Side-chain changes in a minibinder against ribosome-binding factor A

A phenylalanine sits on a strand of ribosome-binding factor A from Bacteroidota, at a site that also includes a methionine, a loop leucine and a lysine-rich helix. An 88-residue helical minibinder was varied against this surface. All structures and effects on binding were computed rather than measured.

Target sequence: MAAGSRQKKYSSLLQKDLSEIFQKQMANAFGKAFITITDVEVSPDLSFAKIYLSLMLSDKPSETLEMIRERKSEIRKHLGNRIGKQVRIVPEIAFFIDDTLEKASRMEDILSKLEIPPEEEEEEDDENNED

Starting binder: SKARRIYRKMMRKLKRLVEKFLKNNGEFDYDDLMRLLNEIQDIFFDFQERVDEDDEEYDDLLRDLFRSAEIFAHRIHKKMKRRNKKSQ

The predicted pose of the binder on its target:
Amino acid sequence: MAAGSRQKKYSSLLQKDLSEIFQKQMANAFGKAFITITDVEVSPDLSFAKIYLSLMLSDKPSETLEMIRERKSEIRKHLGNRIGKQVRIVPEIAFFIDDTLEKASRMEDILSKLEIPPEEEEEEDDENNED
Amino acid sequence: SKARRIYRKMMRKLKRLVEKFLKNNGEFDYDDLMRLLNEIQDIFFDFQERVDEDDEEYDDLLRDLFRSAEIFAHRIHKKMKRRNKKSQ
């Protein structure tokens, strides 16, 4: 079993906790941006986590990212309040923009110009193929 | 698998929420859209409660839910900006 699968499972758990913090404890704290955590990468010793964000509804994503980075200590404090009695050290966190959505939108533009129906876009079932 | 069945259920919920929102057609402001997105996030939490994180498909399916929701939210946001500019 590869050592990386434990880190991926831990990343998934942290993603849940941080998502709840952004959604509930810090709702609207960063202007009118919707913040989605698309991935969490945790170092092997679990001391550091990279948090990849999709910043929807923000006309100025770089400014929203800076607002988030400026409140890193507050976000980490909320994380510590949620997991601090379960762990001795709350990981350091750093925030990055995930541009996967921008790539997906660009792909849709390309595909519609080529009129190639997406054969398998997995989670999007626009083909009306139920079940 | 059970994980894929739950994923499909969550995806149907997501699509229904988006369609209900778009069906409204009225002018909706940022607060309305944030409410929709919070409901979408609750779908993610529901998936995470029902699917065991040890399931080998957990990470992939959850990430696909996130990506799909982001695509829907992006499309709604673009339509909202288009409608606001036309004021029609």
């Amino acid at each position: 079993m590869a050592a990386g699968s434990r880190q991926k499972k831990y990343s998934s758990l942290l993603q849940k906790d941080l998502s709840e913090i952004f959604q509930k404890q810090m709702a609207n704290a960063f202007g009118k941006a919707f913040i989605t955590i698309t991935d969490v990468e945790v170092s092997p010793d679990l001391s550091f986590a990279k948090i990849y964000l999709s910043l929807m509804l923000s006309d100025k994503p770089s400014e929203t990212l800076e607002m988030i980075r400026e409140r890193k200590s507050e976000i980490r404090k909320h994380l510590g309040n949620r997991i601090g009695k379960q762990v001795r050290i709350v990981p350091e966190i750093a925030f990055f923009i995930d541009d996967t959505l921008e790539k997906a939108s660009r792909m849709e533009d390309i595909l519609s110009k080529l009129e190639i129906p997406p054969e398998e876009e997995e989670e999007e079932d626009d083909e009306n193929n139920e079940d | 698998s059970k994980a894929r069945r739950i994923y499909r259920k969550m995806m149907r919920k997501l699509k229904r929420l988006v369609e209900k929102f778009l069906k409204n057609n009225g002018e909706f402001d940022y607060d309305d859209l944030m409410r929709l997105l919070n409901e979408i996030q609750d779908i993610f939490f529901d998936f995470q409660e029902r699917v065991d994180e040890d399931d080998e498909e957990y990470d992939d399916l959850l990430r696909d839910l996130f990506r799909s929701a982001e695509i829907f939210a992006h499309r709604i946001h673009k339509k909202m900006k288009r409608r606001n500019k036309k004021s029609q």

Initially, binder helix 2 ran from target L57 and F34 to Q23 and K16, while helix 3 reached target S54 and L101. Each variant was made from the best binder so far, termed the parent sequence, and its changes were kept only where stated.

M to I at position 34, N to H at 38 and H to Y at 74 left the predicted advantage with the parent sequence. There, binder M34 lay against target F34, while N38 and H74 hydrogen-bonded to target Q23 and S105, respectively. Disrupting these contacts may have been costly, but the variant could not be placed reliably.

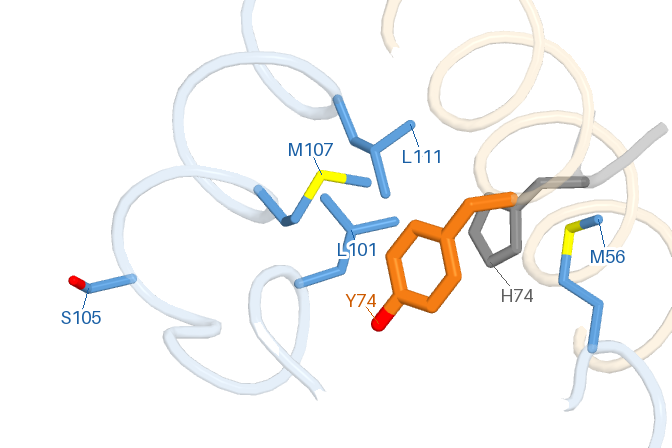
H to Y at position 74 near target L101 and S105, with the old side chain gray, the new one orange and target residues blue. The close-ups each come from a single predicted structure, whose polar contacts are dashed; some don't hold up in repeat predictions, and the text doesn't count them.

When L to G at position 37, F to I at 66 and I to L at 71 were introduced, predicted binding improved. The smaller residues at 37 and 66 only grazed the target, but the binder shifted and L71 settled among target L101, I110, L111 and L114. This hydrophobic burial may have outweighed the losses. All three changes were kept.

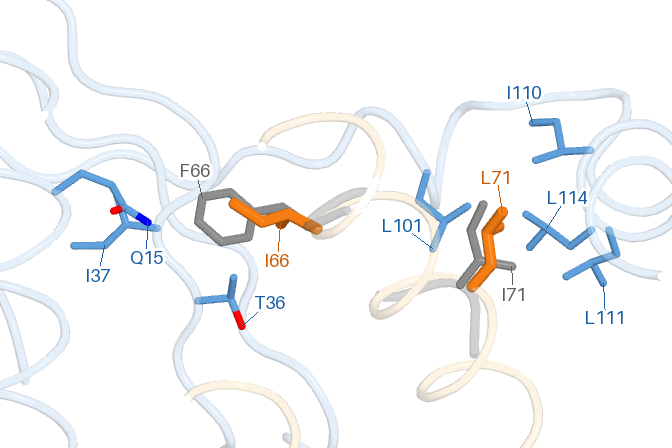
I to L at position 71 and F to I at 66 near target Q15, L101 and L114, with the old binder superimposed on the new pose.

The variant with R to M at position 12, Q to S at 48 and Y to W at 58 was predicted to be a far worse binder than the parent sequence. Binder W58 rested on target S12, but the hydrogen bond from Q48 to target Q15 disappeared, plausibly because serine was too short. Position 12 made no stable contact.

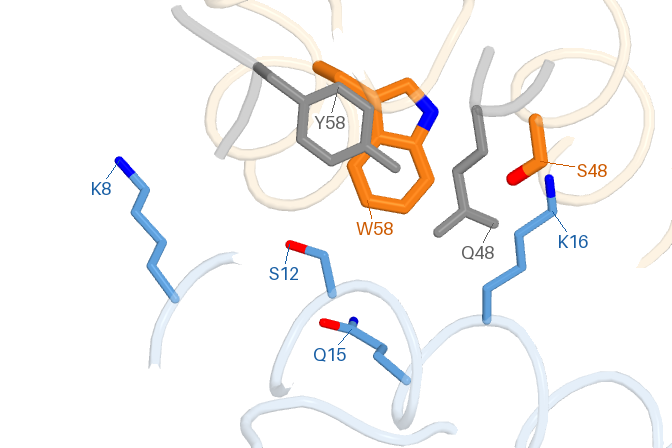
Y to W at position 58 and Q to S at 48, with target K8, S12, Q15 and K16.

With Q to L at position 41, D to T at 42 and L to M at 71, the modelled interaction lost much of its strength. Binder Q41 had lain against target Q23 and F34, and L71 in the cluster around target L111. No dependable complex emerged to show which change mattered.

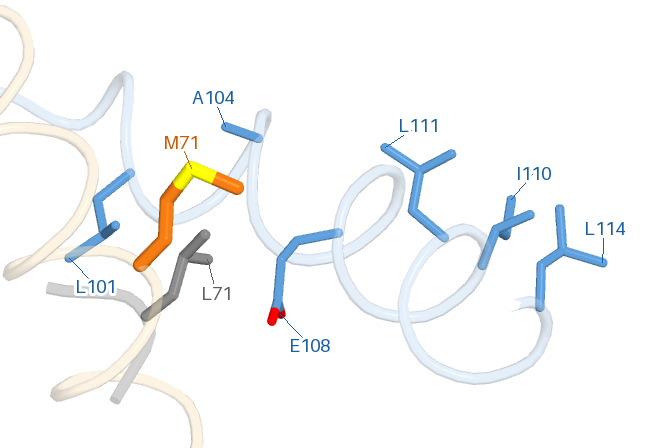
L to M at position 71, with target L101, I110, L111 and L114.

Modelling R to H at position 5, R to Y at 8 and I to S at 66 indicated severely impaired binding, with no reliable placement. Neither arginine had steadily contacted the target, and binder I66 had only skimmed target Q15 and T36 to T38, so the contacts did not explain the loss.

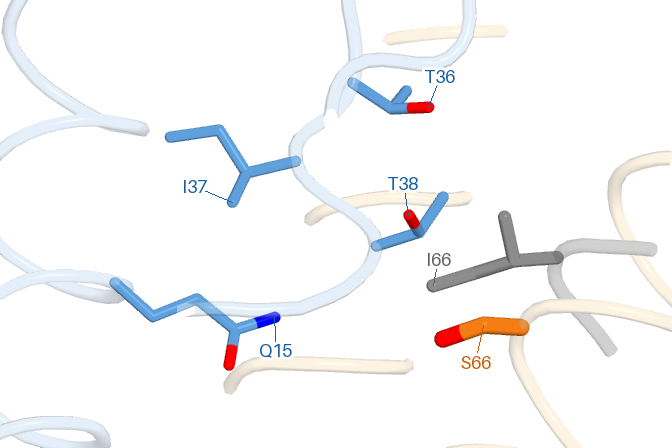
I to S at position 66, with target Q15, T36, I37 and T38.

R to E at position 67, E to L at 70 and A to L at 73 gave the variant a large predicted advantage. Position 70 traded a hydrogen bond with target S54 for packing against T36, M56 and L101. Binder L73 reached target F34 as well as M56, while position 67 let go of target T100. The leucines probably suited this largely nonpolar patch better than glutamate and alanine. All three changes were kept, although binder L71 lost target I110 and L114.

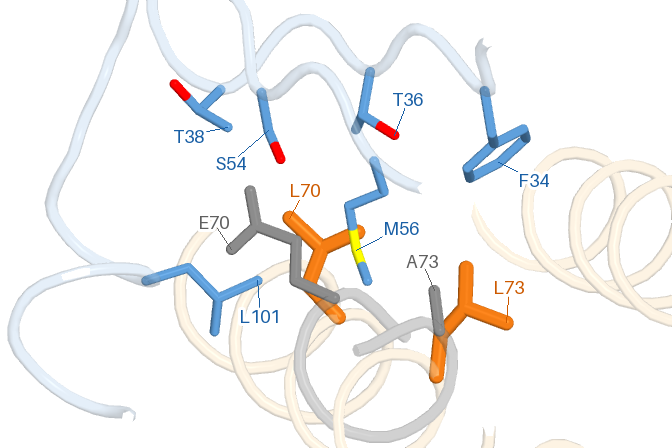
E to L at position 70 and A to L at 73, with target F34, T36, M56 and L101.

When Y to E at position 30, Q to I at 48 and H to L at 77 were introduced, predicted binding weakened greatly. Binder E30 formed a salt bridge with target K32, but gave up the tyrosine's contact with target L57 and its hydrogen bonds to the K32 and A33 backbone, possibly a poor exchange here. Position 48 stayed marginal, and position 77 still met target L57.

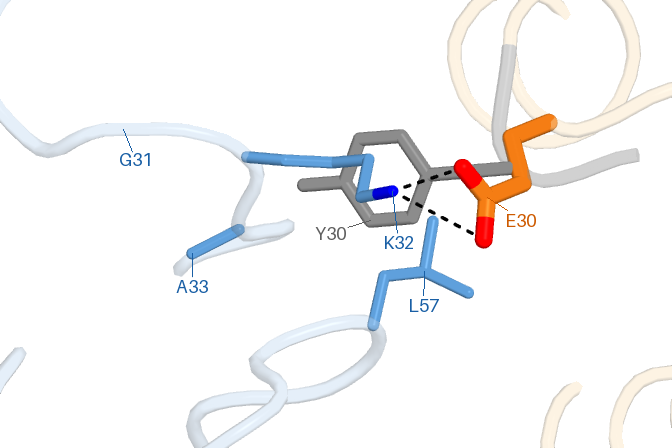
Y to E at position 30, with target K32, A33 and L57.

The variant with K to R at position 15, E to P at 49 and D to S at 59 was predicted to bind far worse than the parent sequence. Binder R15 reached target I116, but the salt bridge from binder D59 to target K8 was lost. Proline, lacking a backbone amide hydrogen, may also have disturbed helix 2.

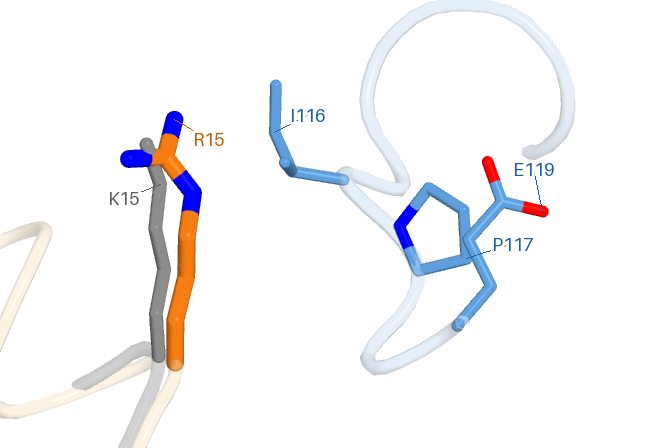
K to R at position 15, with target I116, P117 and E119.

With R to K at position 12, F to M at 44 and L to V at 70, the computed interaction lost considerable strength. Positions 12 and 44 shed only faint contacts, and binder V70 retained the leucine's partners while adding target S54. The contacts offered little explanation, though valine's lower helix propensity may have contributed.

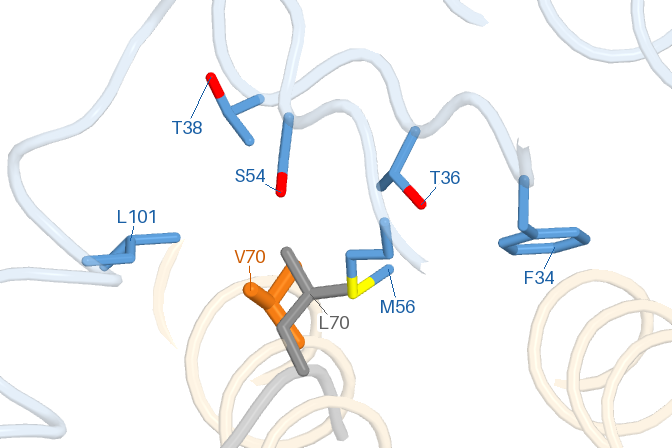
L to V at position 70, with target T36, S54, M56 and L101.

Modelling Y to E at position 30, E to P at 53 and L to F at 73 indicated enhanced binding. Binder F73 spanned target F34, M56 and now L57, and the loop residue P53 made a backbone hydrogen bond to target K8. As the binder shifted, its D31 paired with target K32 and its I40 regained target F34. These gains perhaps offset placing E30 near the like-charged target D59. All three changes were kept.

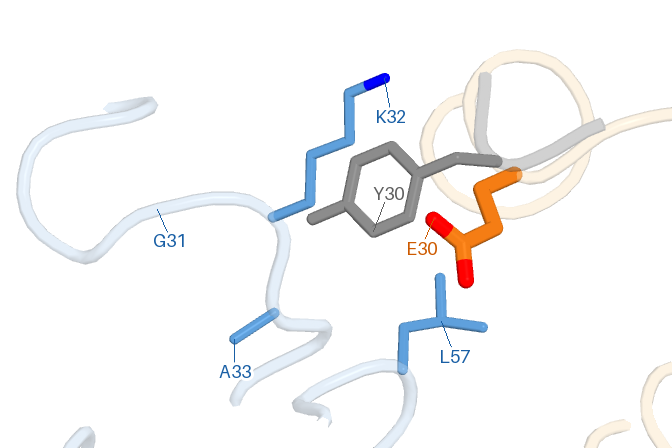
Y to E at position 30, with target G31, K32, A33 and L57.

K to R at position 9, M to R at 34 and E to I at 67 left the parent sequence ahead in predicted binding. Binder M34 had nestled against target K32, A33 and L57, whereas arginine only brushed that region, and the bridge from binder D31 to target K32 broke. The looser fit may have been responsible, since positions 9 and 67 made little or no contact.

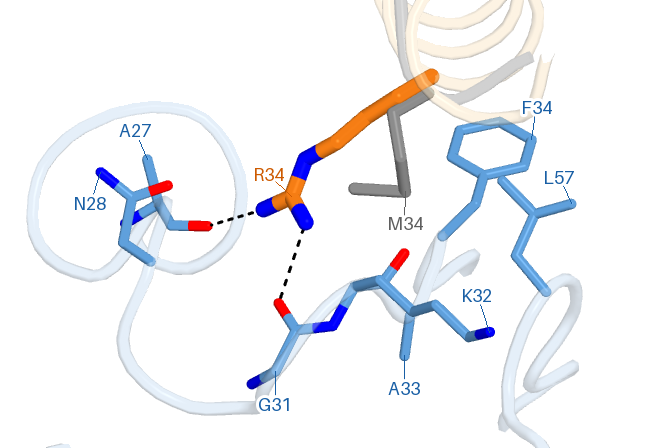
M to R at position 34, with target A27, N28, K32 and L57.

When M to R at position 34 was introduced with N to F at 38 and R to H at 63, predicted binding fell sharply. Binder R34 hydrogen-bonded to the target backbone at A27, K32 and A33, and H63 to target D39, while position 38 exchanged a backbone hydrogen bond with target Q23 for packing. The new polar contacts apparently did not compensate for those displaced.

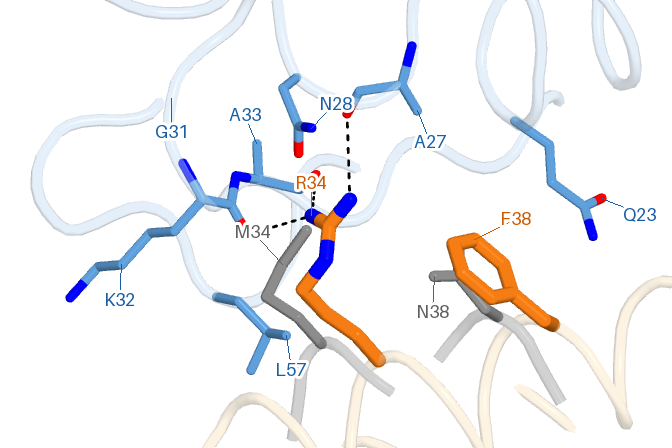
M to R at position 34 and N to F at 38, with target Q23, A27, K32 and A33.

The variant with E to L at position 30, G to I at 37 and N to T at 38 was a far worse predicted binder. Its L30 removed the like-charge pairing and I37 met target F34, but T38 lost target Q23 and binder M34 left target A33 and L57. Added bulk at 37 may have displaced helix 2.

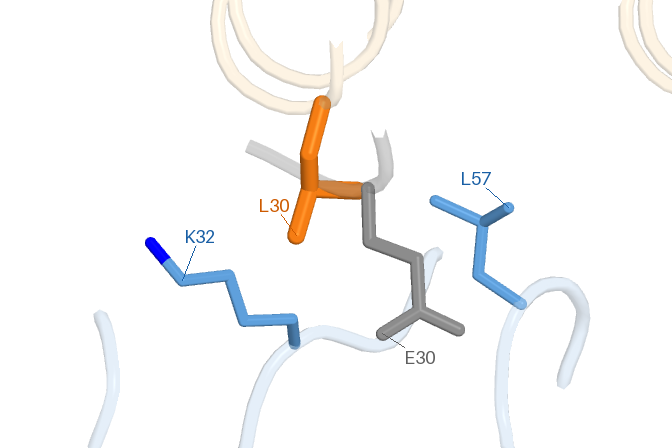
E to L at position 30, with target K32 and L57.

With F to L at position 44, D to N at 64 and F to L at 73, the modelled interaction became much weaker. Binder L73 held target F34 and M56 but not L57, and binder I40 came away from F34. Positions 44 and 64 had made little or no contact, pointing tentatively to the missing ring at 73.

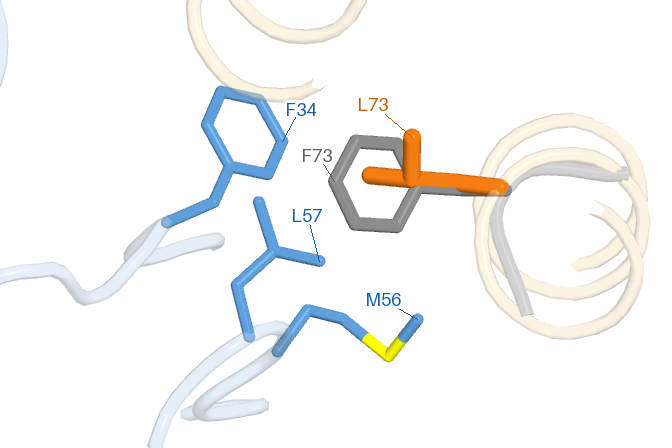
F to L at position 73, with target F34, M56 and L57.

Modelling P to L at position 53, L to H at 71 and F to N at 73 indicated greatly impaired binding, without a trustworthy complex. Binder P53 had engaged target K8 and S12, while L71 had only grazed target L101. A small, polar asparagine was probably a poor match for target F34, M56 and L57.

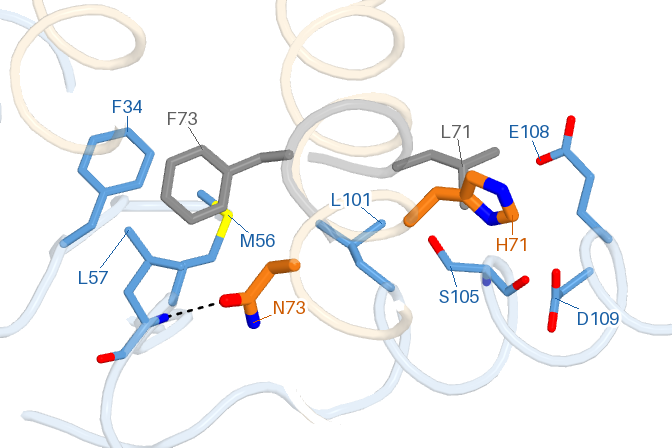
L to H at position 71 and F to N at 73, with target F34, M56, L57 and L101.

I to L at position 40, F to L at 45 and F to L at 73 gave the parent sequence a large predicted advantage. The binder stayed in place and L73 kept the ring's partners, but position 40 lost target F34, and position 45 moved from target S19 to K16 while retaining E20. Side-chain shape therefore seemed to matter beyond hydrophobicity.

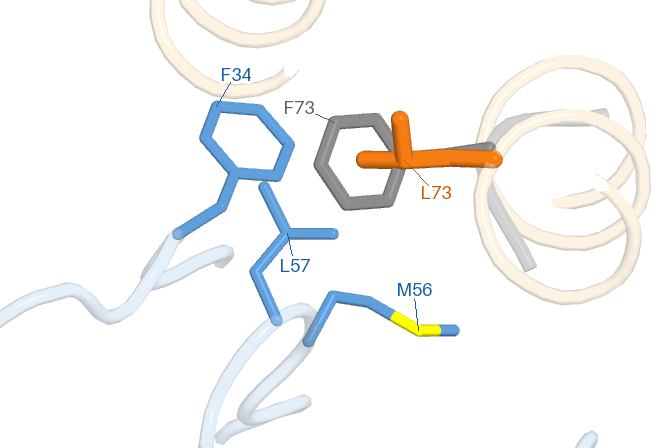
F to L at position 73 near target F34, M56 and L57, with the old binder superimposed on the new pose.

When D to E at position 31, F to L at 72 and F to L at 73 were introduced, predicted binding weakened. The salt bridge with target K32 passed from binder position 31 to E30, and position 72 remained without a stable contact. Binder L73 fell short of target L57 and I40 lost target F34, again suggesting poorer coverage of the nonpolar patch.

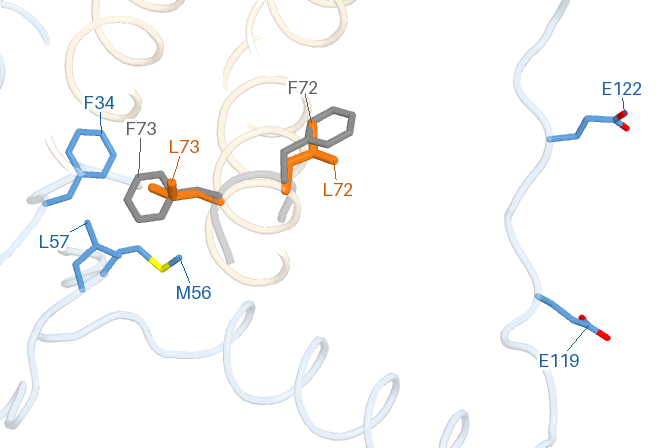
F to L at positions 72 and 73, with target F34, M56, L57 and E119.

The best design, predicted to bind far better than the starting one, carried the new residues E30, G37, P53, I66, E67, L70, L71 and F73.

Final binder: SKARRIYRKMMRKLKRLVEKFLKNNGEFDEDDLMRLGNEIQDIFFDFQERVDPDDEEYDDLLRDLIESALLFFHRIHKKMKRRNKKSQ

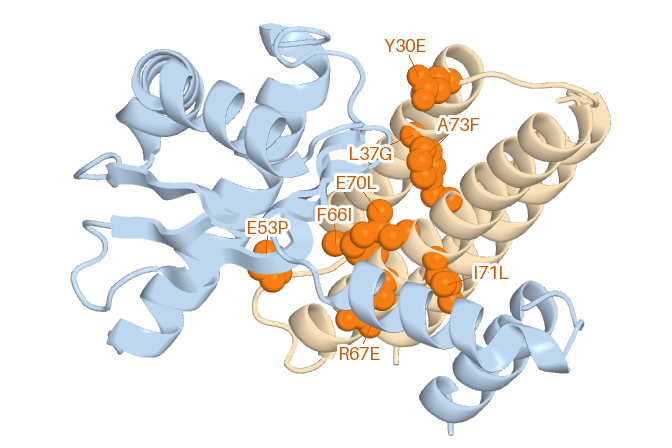
The whole final complex, with the target pale blue, the binder pale orange and side chains differing from the start as orange spheres.

Because changes always came in groups, individual roles remained inferences. The predictions chiefly favored hydrophobic coverage of target F34, M56 and L57, with leucine at binder position 70, phenylalanine at 73 and isoleucine at 40, bordered by binder L33, M34 and H77. Along the target's helix, they favored polar binder residues at 38, 41 and 42 around target Q23, phenylalanine at 45 over target S19 and E20, and a loop proline at 53 beside target K8 and S12. Aspartates at binder positions 31, 54 and 59 faced target K32, K9 and K8, respectively. The predictions disfavored variants that shrank positions 70 or 73, put arginine at 34, restored bulk at 37 or placed proline within helix 2, even when new contacts formed elsewhere.